The target is 4a-hydroxytetrahydrobiopterin dehydratase from Candidatus Nanohaloarchaeota archaeon SVXNc, and the binder is a 118-residue nanobody.

Target sequence: MSEEPLAEDEVDRKLQELEIWGQVGDKLATEIEFNSYKEAVFFANTVFSVAEKQFHHPKVTVEYGSVIIDVTTHEAEGLTEKDFAFAKEVEENLGEMDWS

Starting nanobody: QVQLVETGGGLVQAGGSLRLSCATSGFPFRLFAVGWYRQAPGKERELVASIDSGGNTDYADSVKGRFTISRDNAKNTISLEMNSLKPDDTAVYYCNIFFRFLRRPPNWGQGTQVTVSS

This is the structural model for those sequences.
Amino acid sequence: MSEEPLAEDEVDRKLQELEIWGQVGDKLATEIEFNSYKEAVFFANTVFSVAEKQFHHPKVTVEYGSVIIDVTTHEAEGLTEKDFAFAKEVEENLGEMDWS
Amino acid sequence: QVQLVETGGGLVQAGGSLRLSCATSGFPFRLFAVGWYRQAPGKERELVASIDSGGNTDYADSVKGRFTISRDNAKNTISLEMNSLKPDDTAVYYCNIFFRFLRRPPNWGQGTQVTVSS
């Protein structure tokens, strides 16, 4: 279990393996735009399912046509392997869905 | 794997024009706002222009009225038309996902050099 934050160079390397996530301070973040509120809500519920599955919980903001997700490891005061595992599964779910 | 390939840079006289192009792949392009960034020697990388998935644009004050951003969701490309170029526009230009809340995107291309001589 990683309870220490990852070093900055390891964060940079792991970020390169992600598709849609950026870094803001000690958080990973993304903003995804949808054609409708219904699509945004549907994806937000998918994100909630990933959070419960991994027992690692982000901040999720749902706007009319977008979902904003921020994740960090509060007890580590930084980014850990849990954050990157979470981010990767969210990306995989986004990519597997057919968005019109 | 995300790929961002910037092209169209070069050496141009002040007052001239250039058109930059960015080919993207490896992420669901149409679901994200995108933008052009630039980094001058000794400065931090800065956002120049952005365009959301619905086509709404925004520009840095220093380029308003001179630069035009556009996107082609069918081709997954981003363009930047630059007119009335000034020496201060000299920089390496990069395209990427744009996040409204100053988030750093995960992947950067090599960029394309724009040099404006006086």

The site centers on the target's strand from A29 to E33, flanked by a stretch from E19 to V24, helix residue L94 and W99 in the tail. Numbering runs sequentially along each chain, rather than by an antibody scheme.

All structures and binding outcomes here are computed, and none has been measured. Each mutant is built from and compared with the template, meaning the best design so far. Substitutions are always in the nanobody.

Q: Is predicted binding preserved, improved, or reduced following G54R?

A: Improved. The CDR2 glycine has no lasting contact, whereas arginine hydrogen-bonds to the backbone of target F34. The longer side chain seems to bridge a gap that glycine cannot. This mutant becomes the template.

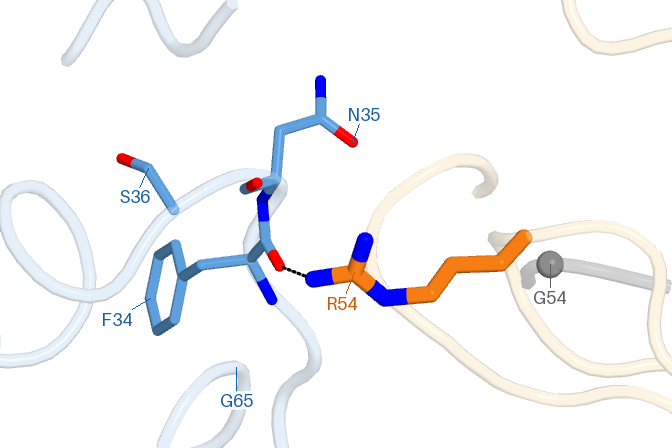
G54R near target F34, N35, S36 and G65, with the old side chain in gray, the new one in orange and target residues in blue. These views use one predicted model apiece and draw its polar contacts as dashes; only those that persist from model to model count as bonds in the text.

Q: Is the interaction likely to be reinforced by G26Y with L31P?

A: No, likely badly undermined. In CDR1, G26 only grazes target E19, and tyrosine finds no stable partner. Proline keeps L31's backbone hydrogen bond to target E33 and its contacts with I32 and W99, but loses L94. The nanobody's R30 also drops its bond to target W99. Either substitution could be responsible.

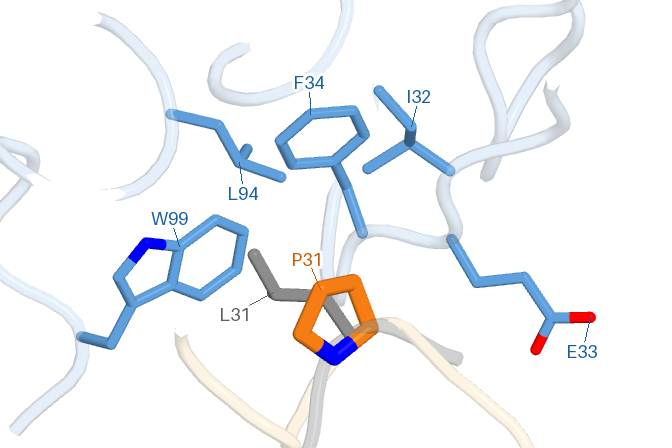
L31P beside target I32, E33, F34, L94 and W99.

Q: Is the F32T mutant predicted to be affinity-enhancing, affinity-reducing, or neutral?

A: Strongly affinity-reducing. The CDR1 phenylalanine nestles among target I20, E31, I32 and L94, a mostly hydrophobic patch. Threonine merely brushes target E33, and is probably too small and polar to cover that surface.

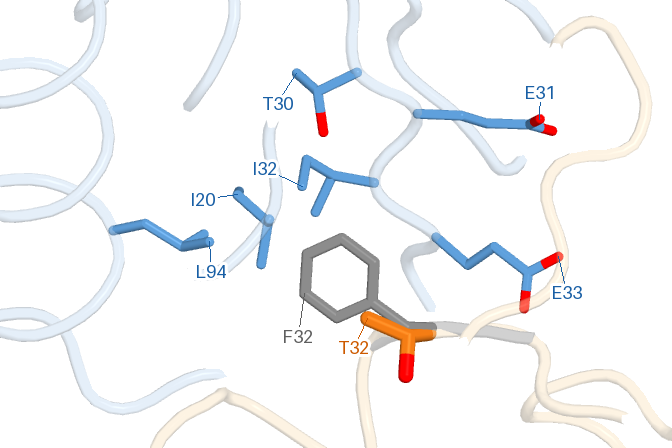
F32T with target I20, T30, E31, I32, E33 and L94.

Q: What happens to predicted affinity when F32Y is introduced?

A: It falls sharply. This mutant cannot be placed reliably on the target, so its contacts are unknown. Tyrosine adds only a hydroxyl, which may be unwelcome in the greasy space phenylalanine occupies, but that is a guess.

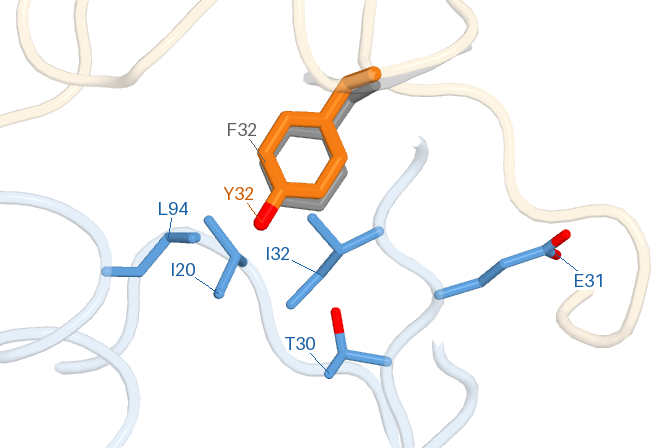
F32Y with target I20, T30, E31, I32 and L94.

Q: Does F99K preserve, improve, or reduce modelled binding?

A: It reduces it greatly. In CDR3, F99 lies against target I20, T30 and E31. Lysine retains only T30, and the nanobody's F32 loses E31 too. No salt bridge forms with that glutamate, suggesting that this position benefits more from nonpolar bulk than from charge.

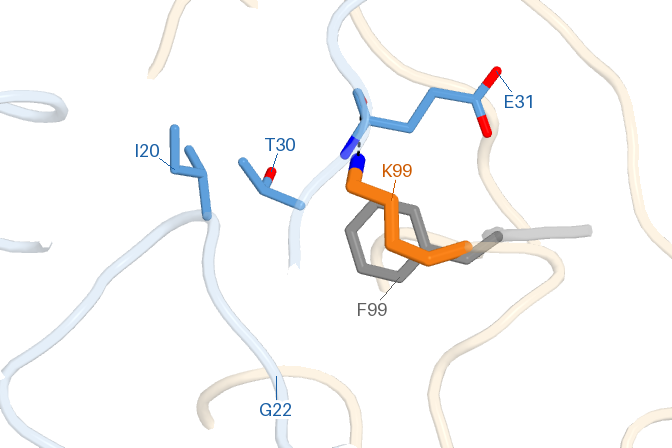
F99K near target I20, G22, T30 and E31.

Q: Are R54G and P106Y together likely to strengthen the interaction?

A: No, they likely weaken it a great deal. Returning to glycine removes the hydrogen bond to target F34. In CDR3, P106 skims target L15, Q16 and W21, while tyrosine skims only W21. The reversion undoes a known predicted gain, so tyrosine's share of the loss is uncertain.

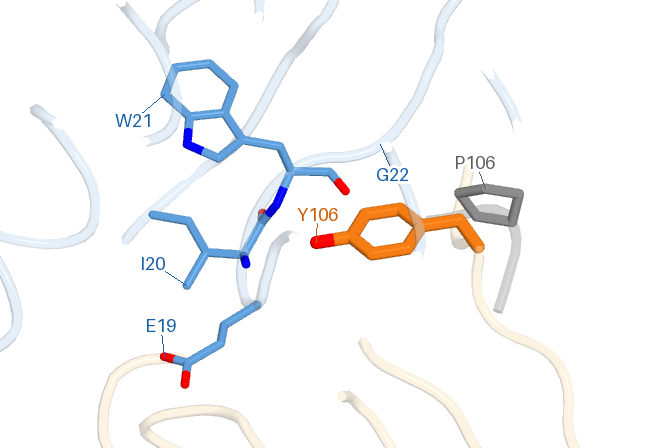
P106Y near target E19, I20, W21 and G22, with the old binder overlaid on the new pose.

Q: How does P28S with R100K classify: enhancing, reducing, or neutral for predicted affinity?

A: Affinity-reducing. CDR1's P28 rests on target L94, which serine hardly reaches. In CDR3, R100's salt bridge to target E31 gives way to a backbone hydrogen bond, even though lysine keeps the positive charge. Both losses are plausible causes.

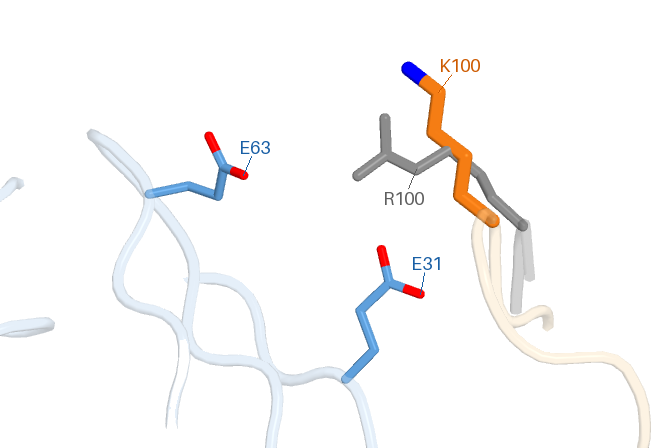
R100K with target E31 and E63.

Q: Where does computed affinity go with G26N and P106N?

A: It falls. N26 stays as marginal to target E19 as glycine was, while N106 settles against target L15. Elsewhere, the nanobody's P28, R30 and F99 lose packing with target L94, W99 and E31, respectively, which may outweigh that new contact.

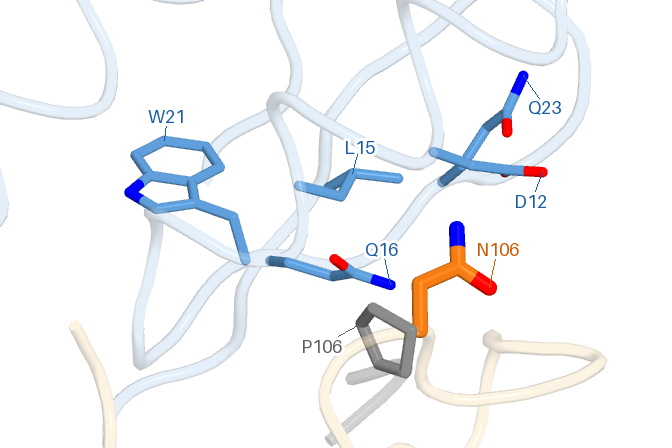
P106N among target D12, L15, Q16, W21 and Q23.

Q: Following F32R and N107L, is predicted binding preserved, improved, or reduced?

A: Greatly reduced. R32 hydrogen-bonds to the backbones of target I20 and E31 and still meets I32, but no longer reaches L94. In CDR3, leucine cannot make N107's hydrogen bond to the backbone of target L18. Arginine's new bonds evidently fail to offset the combined losses.

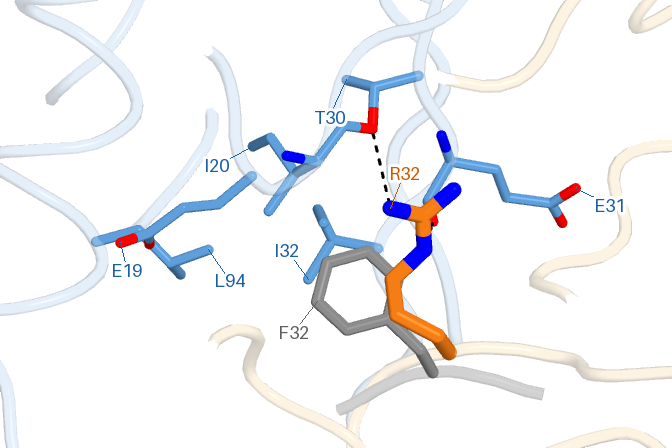
F32R with target E19, I20, T30, E31, I32 and L94.

Q: Is L31G with R103K likely to reinforce the interaction?

A: No, it is likely undermined. Glycine keeps the backbone bond to target E33 but gives up leucine's packing against I32, L94 and W99. CDR3's R103 only grazes target Q23 and V24, and lysine drifts free. Losing the leucine looks costlier, though this pair cannot establish that.

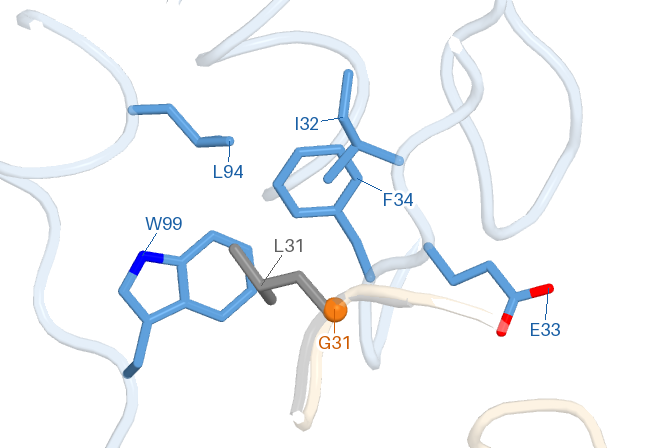
L31G beside target I32, E33, F34, L94 and W99.

Q: On its own, is G26N expected to be affinity-enhancing, affinity-reducing, or neutral?

A: Affinity-reducing, so the earlier pairing with P106N may have suffered from G26N alone. Both residues sit at the fringe of target E19, leaving direct contacts little to explain. The nanobody's R30 again loses its packing against target W99, hinting that glycine helps CDR1 hold its shape.

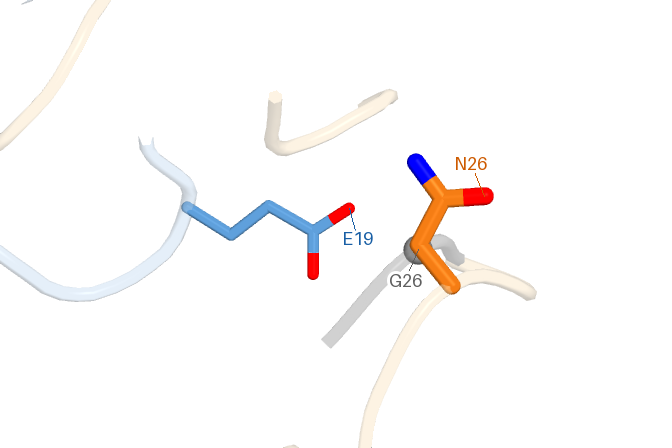
G26N next to target E19.

Q: What happens to modelled affinity when R54Y and R100G are introduced?

A: It drops steeply. Tyrosine keeps the hydrogen bond to target F34's backbone, adds another to G65's and leans on E33. Glycine at 100 loses the salt bridge to target E31 and may loosen CDR3. That makes R100G the likelier culprit, but neither substitution is tested alone.

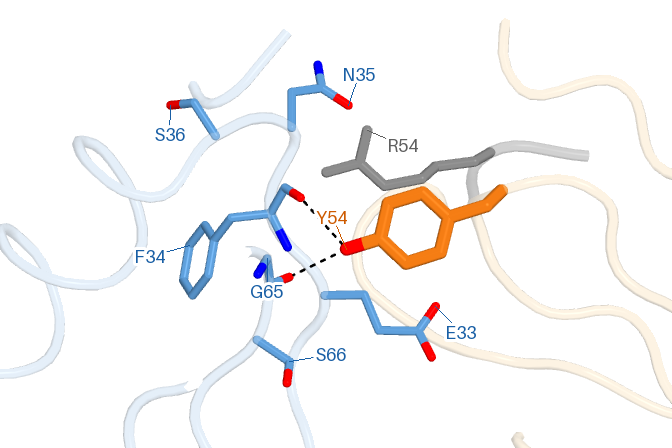
R54Y near target E33, F34, N35, S36, G65 and S66.

Q: Does P105G leave predicted binding preserved, improved, or reduced?

A: Reduced. Neither residue holds a contact with the target, yet the nanobody's N107 loses its hydrogen bond to target L18. Proline restricts the backbone and glycine frees it, so P105 may help by bracing CDR3.

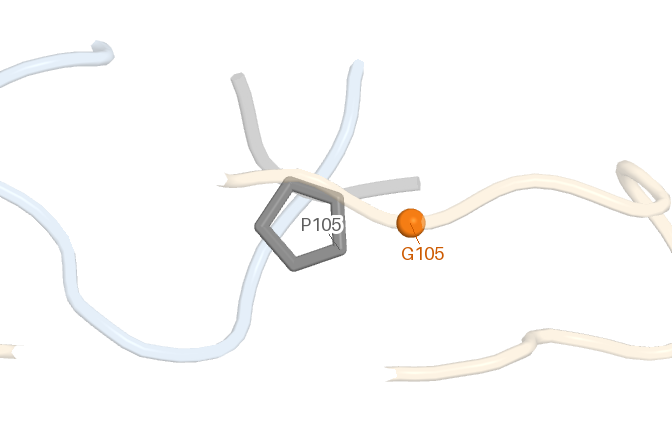
P105G with the old binder overlaid on the new pose and no target residue near enough to draw.

Q: Is the interaction likely to be reinforced by F99M?

A: No, likely undermined, though less than with lysine. Methionine keeps target T30 and E31 but loses I20. A flexible nonpolar chain seems to be only a partial stand-in for the broad ring.

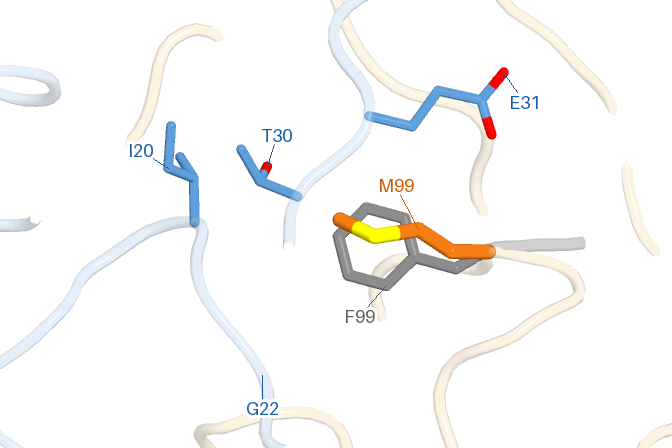
F99M near target I20, G22, T30 and E31.

Q: Does N107V count as enhancing, reducing, or neutral for computed affinity?

A: Strongly affinity-reducing. Like leucine, valine has no side-chain donor for the backbone of target L18. The nanobody's R30, F32 and F99 also lose contacts with target W99, E31 and T30, respectively, so this asparagine may help seat the whole binder.

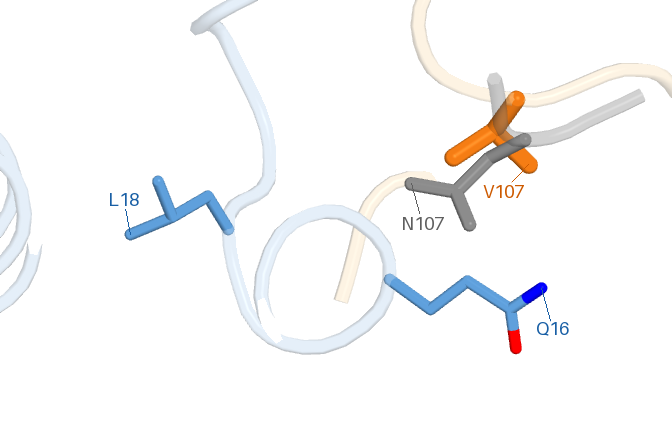
N107V near target Q16 and L18.

Q: How does predicted affinity respond to F32L?

A: It holds about steady, and the template is kept. Leucine touches target I20, E31 and I32 more lightly than phenylalanine and misses L94, while the nanobody's F27 and P28 pick up target E19 and I20. Set against threonine, tyrosine and arginine, this suggests that position 32 needs a sizable, wholly nonpolar side chain, with the ring optional.

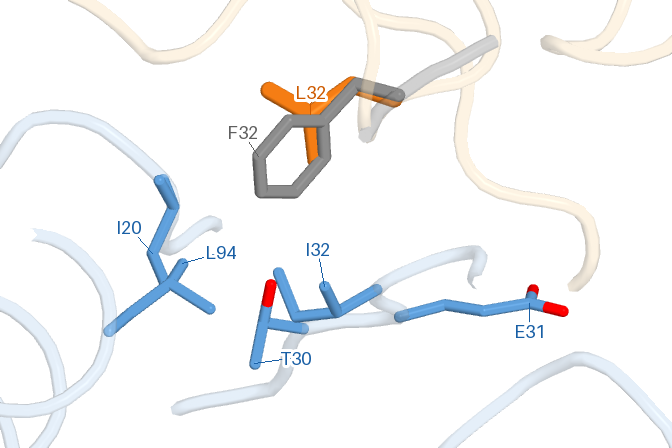
F32L with target I20, T30, E31, I32 and L94.

Q: Is modelled binding preserved, improved, or reduced following R104H and P106I?

A: Greatly improved. In CDR3, R104 only brushes target G22, whereas histidine hydrogen-bonds to the backbone of Q23 and rests on V24. Isoleucine replaces proline's glancing contacts with packing against target I20 and W21, a natural match for a branched hydrophobe.

The nanobody's R100 trades its salt bridge with target E31 for a backbone hydrogen bond, and N107 lets go of target L18, so neither interaction is indispensable. A closer fit along this edge probably explains the gain, although the credit cannot be divided. Both substitutions join R54 in the template.

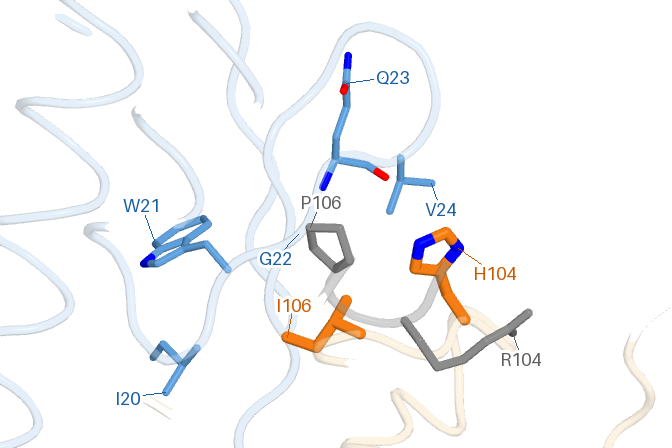
R104H and P106I along target I20, W21, G22, Q23 and V24, with the old binder overlaid on the new pose.

Q: Is I106N likely to strengthen the interaction?

A: No, it likely weakens it. Asparagine leaves target I20 and W21 for L15, and the nanobody's R54 loses its hold on target N35. The result supports a compact hydrophobe at 106, without revealing how much H104 contributes.

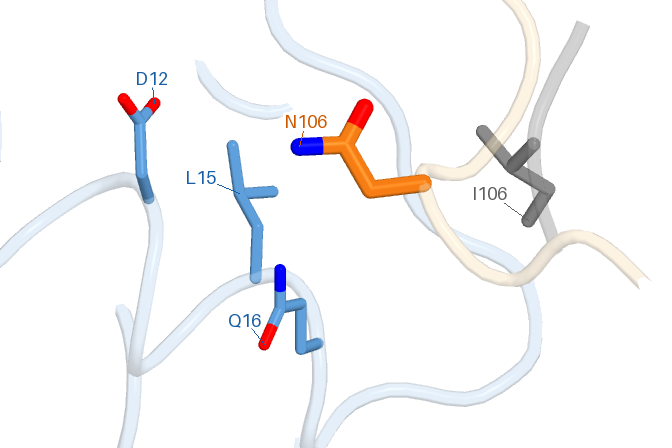
I106N near target D12, L15 and Q16, with the old binder overlaid on the new pose.

Q: Is R30Q with F101Y predicted to be affinity-enhancing, affinity-reducing, or neutral?

A: Strongly affinity-reducing. CDR1's R30 hydrogen-bonds to the backbones of target W99 and S100 and lies against W99, while the shorter glutamine engages neither. CDR3's F101 makes a backbone hydrogen bond to target E31 and contacts E31, E63 and I68, of which tyrosine keeps only I68. Two footholds erode together, so neither can take all the blame.

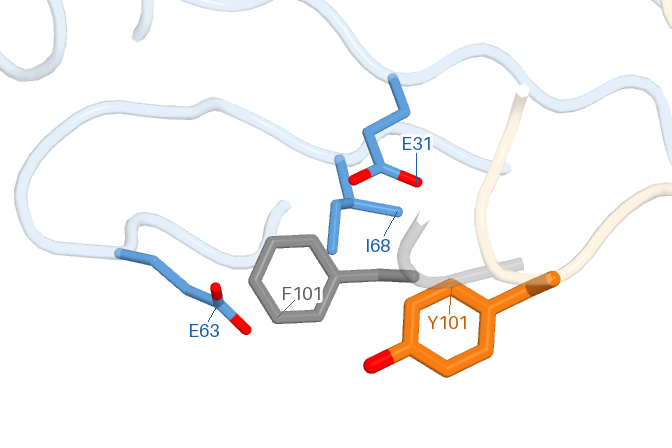
F101Y with target E31, E63 and I68, with the old binder overlaid on the new pose.

The best design overall carries G54R, R104H and P106I. It is predicted to bind far better than the starting nanobody, with a confidently modelled interface.

Final nanobody: QVQLVETGGGLVQAGGSLRLSCATSGFPFRLFAVGWYRQAPGKERELVASIDSRGNTDYADSVKGRFTISRDNAKNTISLEMNSLKPDDTAVYYCNIFFRFLRHPINWGQGTQVTVSS

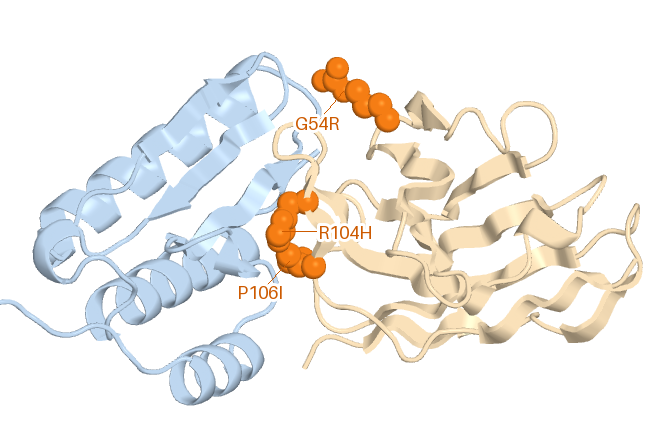
The final complex, with the target in pale blue, the nanobody in pale orange and side chains that differ from the start as orange spheres.

The predictions favor nonpolar packing around the target's central strand, backed by hydrogen bonds to its main chain. The patch at target I20, I32 and L94 wants phenylalanine or leucine at nanobody position 32. Phenylalanine is preferred at 99, against target T30 and E31, and a compact hydrophobe such as isoleucine suits 106, against target I20 and W21. The nanobody's L31 and F101 also look worth keeping, though they were changed only in pairs.

Around this core, the favored design uses polar side chains to reach the target's backbone: R30 to W99 and S100, R54 to F34 and N35, H104 to Q23, and N107 to E19. Nanobody residues 100 to 102 add backbone hydrogen bonds with target E31.

The predictions argue against polar or charged groups at nanobody positions 32 and 99, asparagine at 106, and aliphatic replacements for N107. They also favor leaving G26 and P105 alone, since residues with little or no direct contact may still shape the loops that bind.